Editing a nanobody against a FabA-like domain protein

The target, a FabA-like domain protein from Bacteroidales: MTNYDIKSLIPQREPILLVDALVGVEGDMARTQLTVRRDNSFVGDDGLLAEPGLIEHIAQSASAFAGYKAVEAGASEPPVGYIGEVKKFRCFRCPRVGEELQTTVTFGPEVGGVSLLTGETCVGEETLACTQMKIYVAEGSLL

The starting nanobody: QVQLQESGGGLVQAGGSLRLSCAASGNIFSLGSMGWYRQAPGKEREFVAAIFIAGSTLYADSVKGRFTISRDNAKNTVYLQMNSLKPEDTAVYYCASDFTPYWGQGTQVTVSS

Predicted starting complex, target first:
Amino acid sequence: MTNYDIKSLIPQREPILLVDALVGVEGDMARTQLTVRRDNSFVGDDGLLAEPGLIEHIAQSASAFAGYKAVEAGASEPPVGYIGEVKKFRCFRCPRVGEELQTTVTFGPEVGGVSLLTGETCVGEETLACTQMKIYVAEGSLL
Amino acid sequence: QVQLQESGGGLVQAGGSLRLSCAASGNIFSLGSMGWYRQAPGKEREFVAAIFIAGSTLYADSVKGRFTISRDNAKNTVYLQMNSLKPEDTAVYYCASDFTPYWGQGTQVTVSS
């Protein structure tokens, strides 16, 4: 578990803040946690976090990892990265209010300022969603 | 290399309109989720509006119906159209992407009564 407040790692705030904590970092991999709340964005009347919310949760998880790396490096103005597209998104089930999401994001090798991120969201051992995301960054800044 | 630049602020009378721009430079194909935030003197930075990867939008209650966020992927630019401006909208406005843990200079919006 990292010691950083999530708000120090990413710019999002309520109601669009969809990561509670960055709970672990290991090499190119980070794990985040979110307990789905009624007042989260993308939670509908049915009590489910819709697919766009899962995509955003994974994106914010990647952002938190990038923020962690920047703070650890002591950079005052690190290069900005962008998520350019979502690829191969699959949702097996949308999570319900009260469920605790554990999401793993892994940054692939950076080639020409582009890295392919993979993300997987689970509740316990059940995989709910997975995706790839193409990330544009300054060479070497996130790896 | 890749940067976000806010522009379009200024002084306007209450009831007026302004359009803010957040332009991204660099070699990118499209923007992901983008958001506008604002900070008035002596207050914490607060959420104003967002446009998400899938294209949906969300607004703070205080601006809903008056502000519109939009995106032009061909120009790598996100806009905030601000109508029916009120003195309480006076603030420095900042844009941020998912990967922007650092804030830029912002653009000042001042609404006079």

The site spans a target loop from Pro11 to Ile16, a helix carrying Glu56, Ala62 and Ser63, and a strand running from Gly81 to Val86. The nanobody's CDR1 lies along the strand, with Gly32 hydrogen-bonded to target Ile83, backbone to backbone. CDR2 covers target Ile16 and Phe42, CDR3 reaches between helix and strand, and the framework rests on the loop. Both chains are numbered sequentially, without an antibody numbering scheme. Every structure and outcome here is a computed prediction, not an experimental measurement.

Trial 1, p.Phe29Trp/p.Leu31Phe, is predicted to be deleterious. In the starting CDR1, Phe29 packs against target Tyr136 and Leu31 against target Tyr82. Both replacements are larger and could crowd the strand, but the variant has no reliable placement on the target, so its new contacts cannot be read.

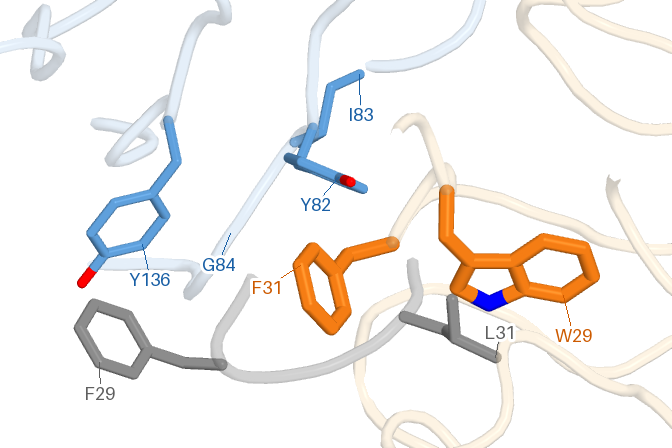
The edits p.Leu31Phe/p.Phe29Trp beside target Tyr82, Gly84 and Tyr136, with old side chains gray, new ones orange and target residues blue. In every panel, a dashed line is a polar contact in that particular model; the description keeps to bonds found in a majority of the models.

Trial 2, p.Leu31Phe/p.Phe99Tyr/p.Tyr102Ile, also ranks worse than the start. CDR3's Phe99 sits in a mostly nonpolar pocket lined by target Ala62, Ile83, Phe107 and Ile135, where an added hydroxyl may lack a partner. Tyr102 gives up the ring that lies against target Ala70 and Pro78. The pose becomes uncertain, and any of the edits could be responsible.

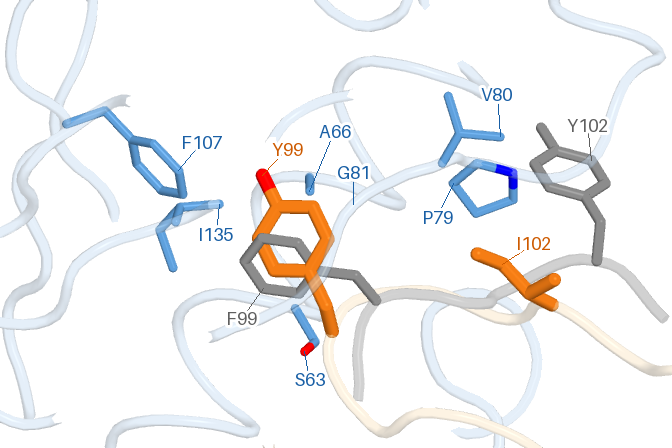
The edits p.Phe99Tyr/p.Tyr102Ile near target Ser63, Ala66, Phe107 and Ile135.

With p.Asp98Glu/p.Phe99Trp/p.Thr100Ser in trial 3, predicted binding is reduced. The nanobody's Asp98 hydrogen-bonds to target Gln12 while sitting near the like-charged target Glu56. Glutamate keeps that charge but changes its reach, and tryptophan asks more room of the pocket. Thr100 only grazes the target. No dependable pose emerges to tell these effects apart.

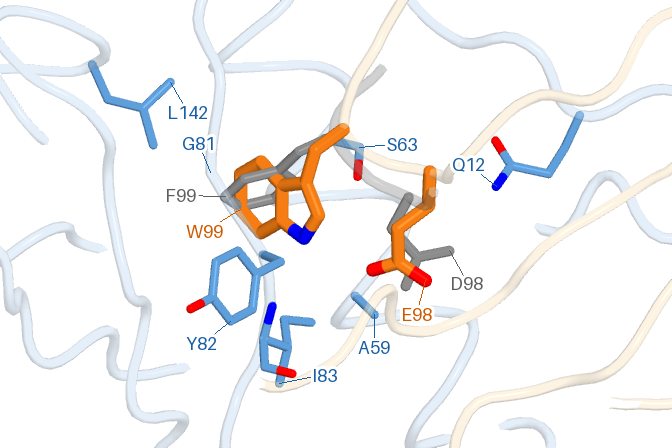
The edits p.Phe99Trp/p.Asp98Glu among target Gln12, Ser63, Tyr82 and Ile83.

Trial 4, p.Leu31Val/p.Pro101Glu, sends computed binding sharply down, and the placement is unresolved. Valine shortens the side chain that meets target Tyr82. In CDR3, Pro101 rests on Gly67 of the target helix, so glutamate may both loosen the loop and put a charge against a surface that cannot compensate it.

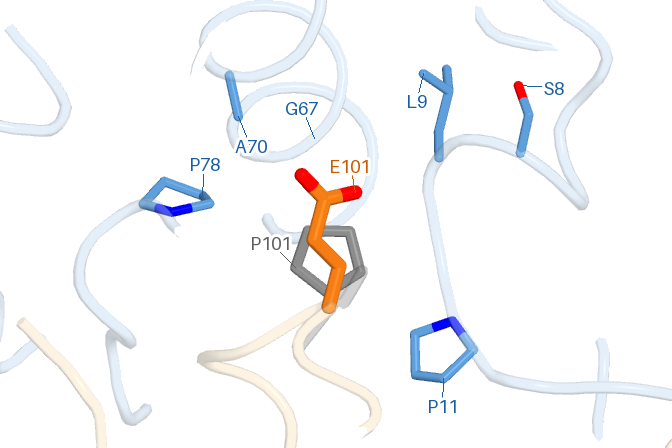
The edit p.Pro101Glu, laid onto the earlier design's pose, near target Pro11, Gly67, Ala70 and Pro78.

In trial 5, p.Ile28Phe/p.Phe29Leu/p.Phe99Met ranks worse than the starting design. CDR1 gains a ring where Ile28 meets target Tyr82 and loses one where Phe29 meets target Tyr136, while the pocket receives a flexible side chain. All remain hydrophobic, which suggests that shape matters too, but there is no trustworthy pose to show where.

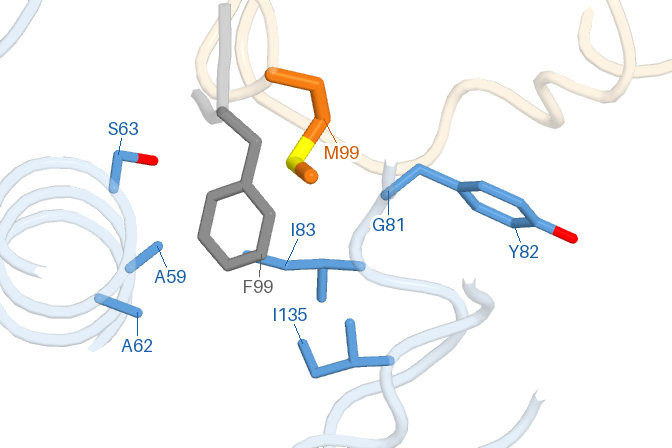
The edit p.Phe99Met among target Ala62, Ser63, Ile83 and Ile135.

Trial 6, p.Ile53Thr/p.Leu58Lys/p.Asp98Gly, is predicted to be deleterious. CDR2 becomes more polar where Ile53 touches target Val86 and Leu58 touches target Pro15 and Ile16. Glycine removes the charge near target Glu56, but also the side chain available to target Gln12. The docking is too uncertain to apportion the loss.

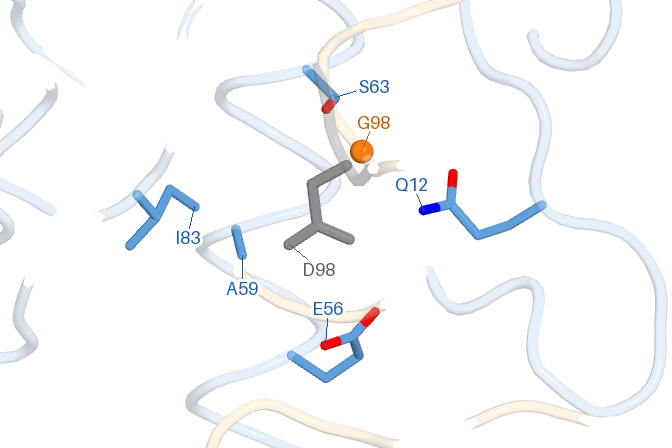
The edit p.Asp98Gly beside target Gln12, Glu56 and Ser63.

For p.Phe29Leu/p.Leu31Gln/p.Tyr102Gly in trial 7, computed binding goes down. The edits trim the nanobody's contact with target Tyr136, put an amide beside target Tyr82, and delete the side chain lying on target Ala70, Ser76 and Pro78. Lost nonpolar packing is a plausible cause, though no firm pose confirms it.

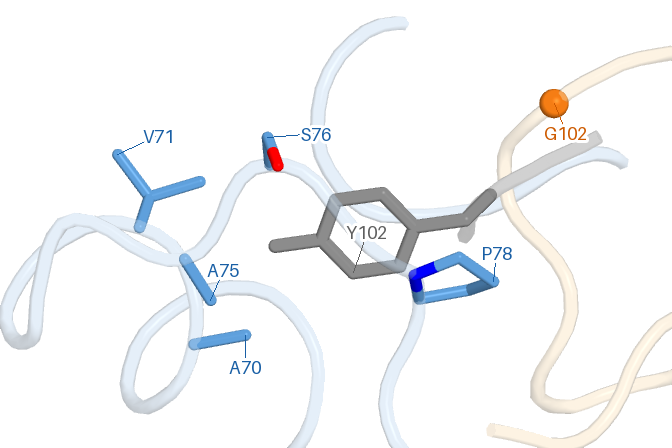
The edit p.Tyr102Gly near target Ala70, Ser76 and Pro78.

Trial 8, p.Leu31Tyr/p.Leu58Lys/p.Phe99Met, is predicted to be beneficial and becomes the best design so far. Tyr31 lies on target Gly84 instead of Tyr82, and a glycine leaves room for a ring to approach the backbone. Lys58 keeps target Ile16 and trades Pro15 for Ser41 and Phe42, presumably packing through its hydrocarbon stem. Met99 holds most of the pocket and the backbone hydrogen bond to target Ser63, exchanging target Leu142 for Tyr82.

The gain comes despite the nanobody's Leu4, Phe29 and Ser30 losing their hold on target Tyr136, Tyr82 or Gly84. Lys58 and Met99 have each appeared in a poorer variant, so context seems to matter, and no single edit can take the credit. All three are carried forward.

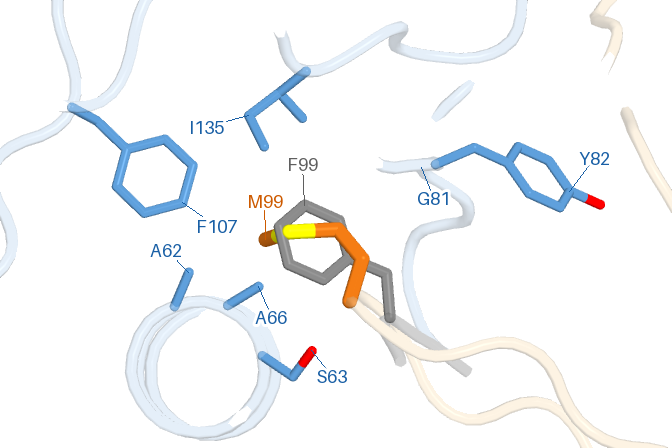
The edit p.Phe99Met among target Ala62, Ser63, Tyr82, Phe107 and Ile135.

Trial 9, p.Phe52Leu/p.Asp98Ser/p.Met99Phe, ranks far worse than this new design, and the nanobody shifts on the target. In CDR2, Phe52 spans target Ile16, Phe42 and Glu56, whereas leucine reaches only Phe42. Ser98 removes the like-charge pairing and makes a backbone hydrogen bond to target Ser63. Phe99 loses its own bond to that serine and its contact with target Ile83. Relieving the repulsion apparently does not pay for the lost packing.

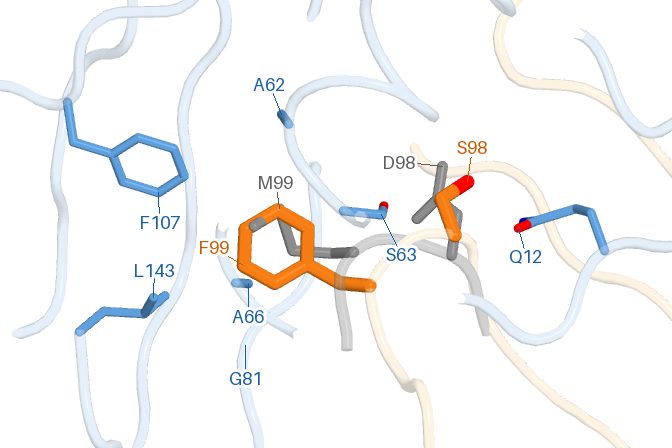
The edits p.Met99Phe/p.Asp98Ser near target Gln12, Ala62, Ser63 and Phe107.

Predicted binding is greatly reduced by p.Asp98Leu/p.Tyr102Arg in trial 10. Leucine again removes the charge near target Glu56, but brings a nonpolar group into a partly polar spot. Arginine replaces a ring stacked on target Pro78 with a flexible cation. Either could be costly, and the complex has no settled geometry to decide between them.

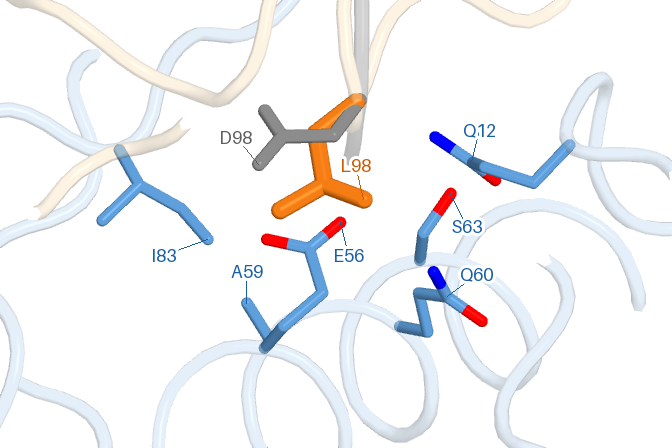
The edit p.Asp98Leu among target Gln12, Glu56, Gln60 and Ile83.

Trial 11, p.Ser30Thr/p.Tyr31Asn/p.Met99Lys, is predicted to be strongly deleterious, with no credible pose. The nanobody's Ser30 has no steady contact to lose, but asparagine removes the ring over target Gly84. Lysine resembles methionine in shape, yet would bring a charge toward target Ile83, Phe107 and Ile135, probably at a high cost in lost hydration.

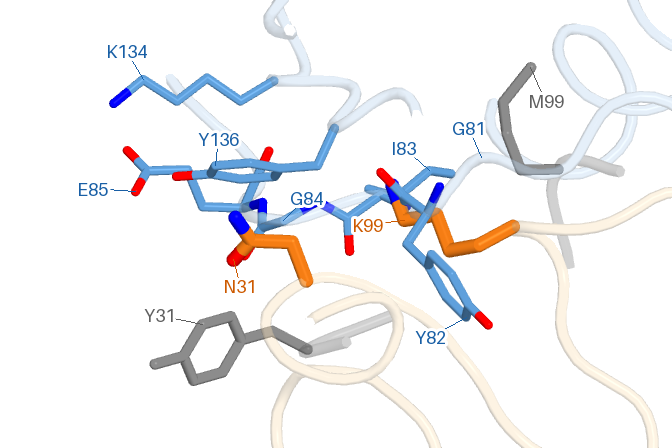
The edits p.Met99Lys/p.Tyr31Asn, laid onto the earlier design's pose, near target Tyr82, Ile83, Gly84 and Tyr136.

In trial 12, p.Ser30Glu/p.Ile53Thr/p.Met99Arg ranks far below the best design so far. Arginine offers the same nonpolar pocket a bulkier charge, and threonine makes a polar neighbor for target Ile83 and Val86, which Ile53 covers. Glu30 adds an acid to CDR1. The placement is unreliable, so charge burial remains an inference.

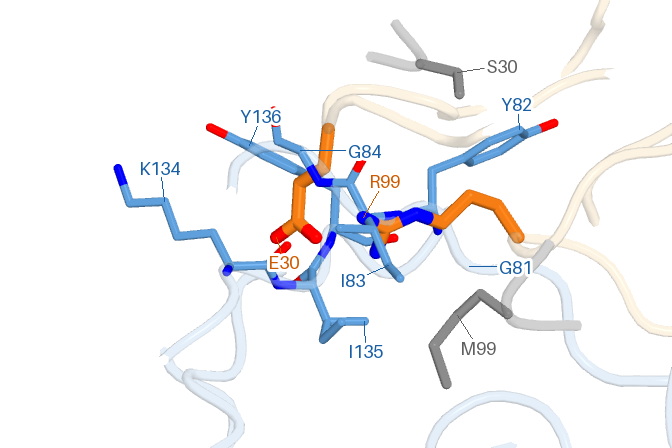
The edits p.Met99Arg/p.Ser30Glu, laid onto the earlier design's pose, near target Tyr82, Ile83, Lys134 and Ile135.

Computed binding falls steeply with p.Tyr31Asp/p.Ser33Asp in trial 13. CDR1's Ser33 hydrogen-bonds to target Glu56, and aspartate would swap that donor for a repelling charge. Asp31 gives up the ring on target Gly84 and adds an acid near target Glu85. Electrostatics could explain the result, although the nanobody finds no convincing position.

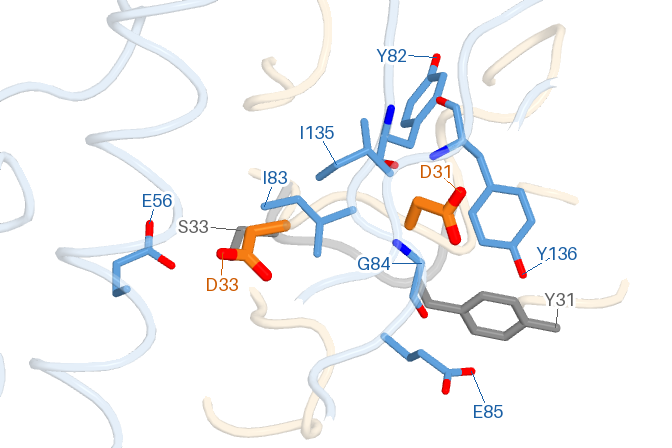
The edits p.Tyr31Asp/p.Ser33Asp, laid onto the earlier design's pose, near target Glu56, Gly84 and Glu85.

Trial 14, p.Phe52Gly/p.Pro101Leu, ranks much worse and leaves the docking uncertain. Glycine removes the entire side chain bridging target Ile16, Phe42 and Glu56, probably leaving a cavity. The nanobody's Pro101 only brushes target Leu9 and Pro78 here, but replacing it could still alter the shape of CDR3.

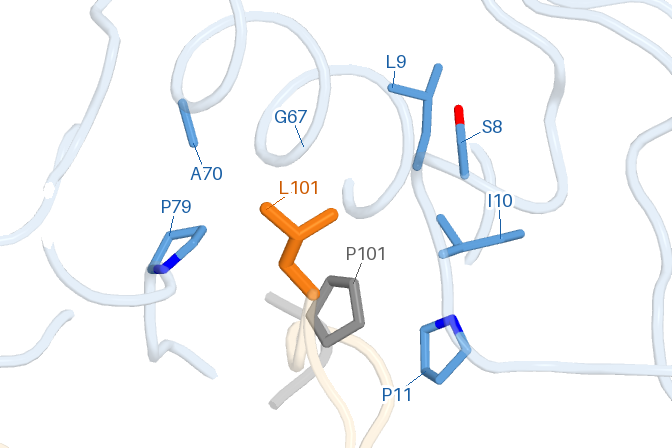
The edit p.Pro101Leu near target Leu9, Pro11, Gly67 and Ala70.

Trial 15, p.Phe52Leu/p.Ile53Ser/p.Met99Ser, brings a large drop in predicted binding. Each edit shrinks a hydrophobic contact: position 52 on target Ile16 and Phe42, position 53 on target Ile83 and Val86, and position 99 in the pocket. Underfilling is the likely problem, though no well-defined pose is available to check.

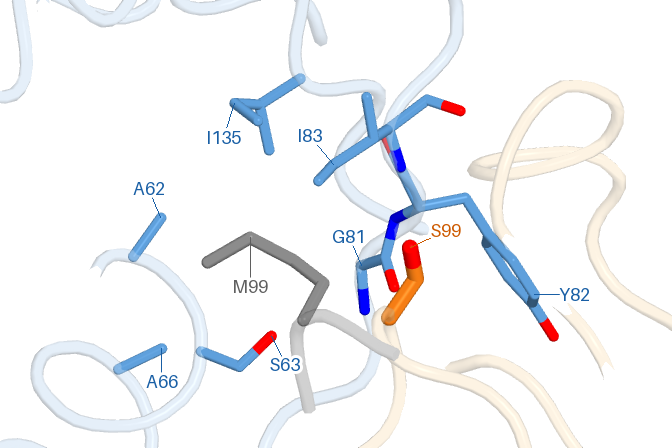
The edit p.Met99Ser, laid onto the earlier design's pose, among target Ala62, Ser63, Ile83 and Ile135.

With p.Met34Val/p.Thr100Ser in trial 16, predicted binding is improved, and both edits enter the best design so far. CDR1 position 34 makes no steady target contact before or after. Thr100 grazes target Val80, while Ser100 also lightly touches target Pro11 and Gly81, and the neighboring Met99 gains target Ala66. Smaller side chains may let the loops settle, but these contacts explain little. Ser100 was also in the poorer variant of trial 3, and neither edit is tested alone.

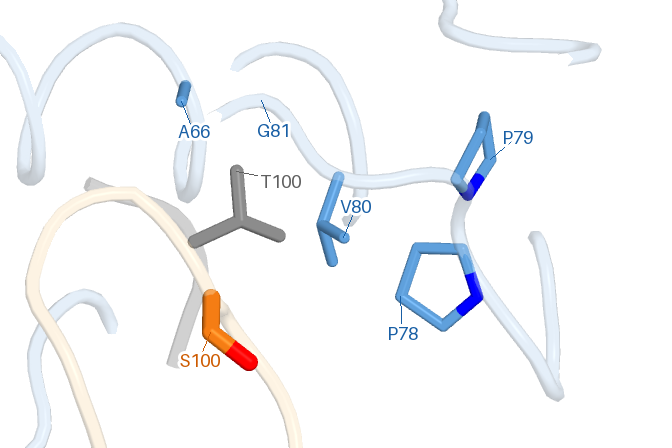
The edit p.Thr100Ser near target Ala66, Val80 and Gly81.

Trial 17, p.Phe29Tyr/p.Tyr31Glu/p.Asp98Leu, is predicted to be strongly deleterious. Tyr29 loses a faint contact with target Tyr82, and Glu31 still meets target Gly84, though with an acid in place of a ring. Leu98 packs on target Ala59, Gln60 and Ile83 and avoids the repulsion from Glu56, but forfeits the hydrogen bond that Asp98 makes to target Gln12. Elsewhere, Tyr37 loses target Pro11, Met99 loses target Tyr82, and Lys58 exchanges target Phe42 for Pro15. The new packing seems not to offset these losses.

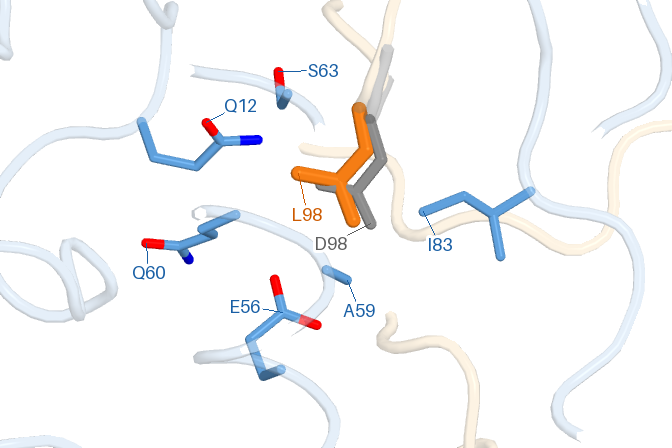
The edit p.Asp98Leu among target Gln12, Glu56, Ala59, Gln60 and Ile83.

The best design overall comes from trial 16 and carries p.Leu31Tyr/p.Met34Val/p.Leu58Lys/p.Phe99Met/p.Thr100Ser. It ranks far better than the start, and its predicted interface is moderately confident.

Its sequence is: QVQLQESGGGLVQAGGSLRLSCAASGNIFSYGSVGWYRQAPGKEREFVAAIFIAGSTKYADSVKGRFTISRDNAKNTVYLQMNSLKPEDTAVYYCASDMSPYWGQGTQVTVSS

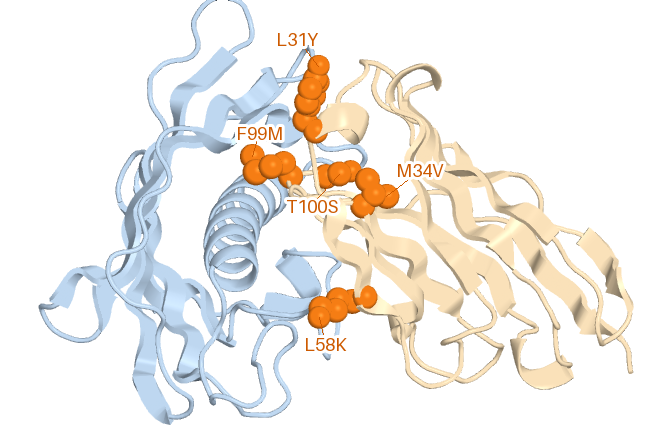
The whole final complex, with the target pale blue, the nanobody pale orange and side chains that differ from the start as orange spheres.

For this target, the predictions favor a medium-sized hydrophobic side chain at nanobody position 99, in the pocket formed by target Ala62, Ile83, Phe107 and Ile135. Methionine fills it in the best design, with a backbone hydrogen bond to target Ser63. Along the target strand they favor Ile28 on Tyr82, Tyr31 over Gly84, the backbone pairing of Gly32 with Ile83, and a nonpolar Ile53 on Val86. Target Ile16 and Phe42 suit an aromatic ring at position 52 and a long side chain such as Lys58, while framework Tyr37, Phe47 and Trp103 cover the target loop around Pro11 and Pro15. The polar contacts to keep are Ser33 with target Glu56 and Asp98 with target Gln12. Despite its like-charged neighbor, Asp98 is replaced only in variants that rank worse.

The predictions disfavor charged, small polar or oversized side chains at position 99, acids at 31 and 33, and smaller residues at 52 and 53. Because every trial combines edits, these preferences are inferred from combinations and remain to be tested singly.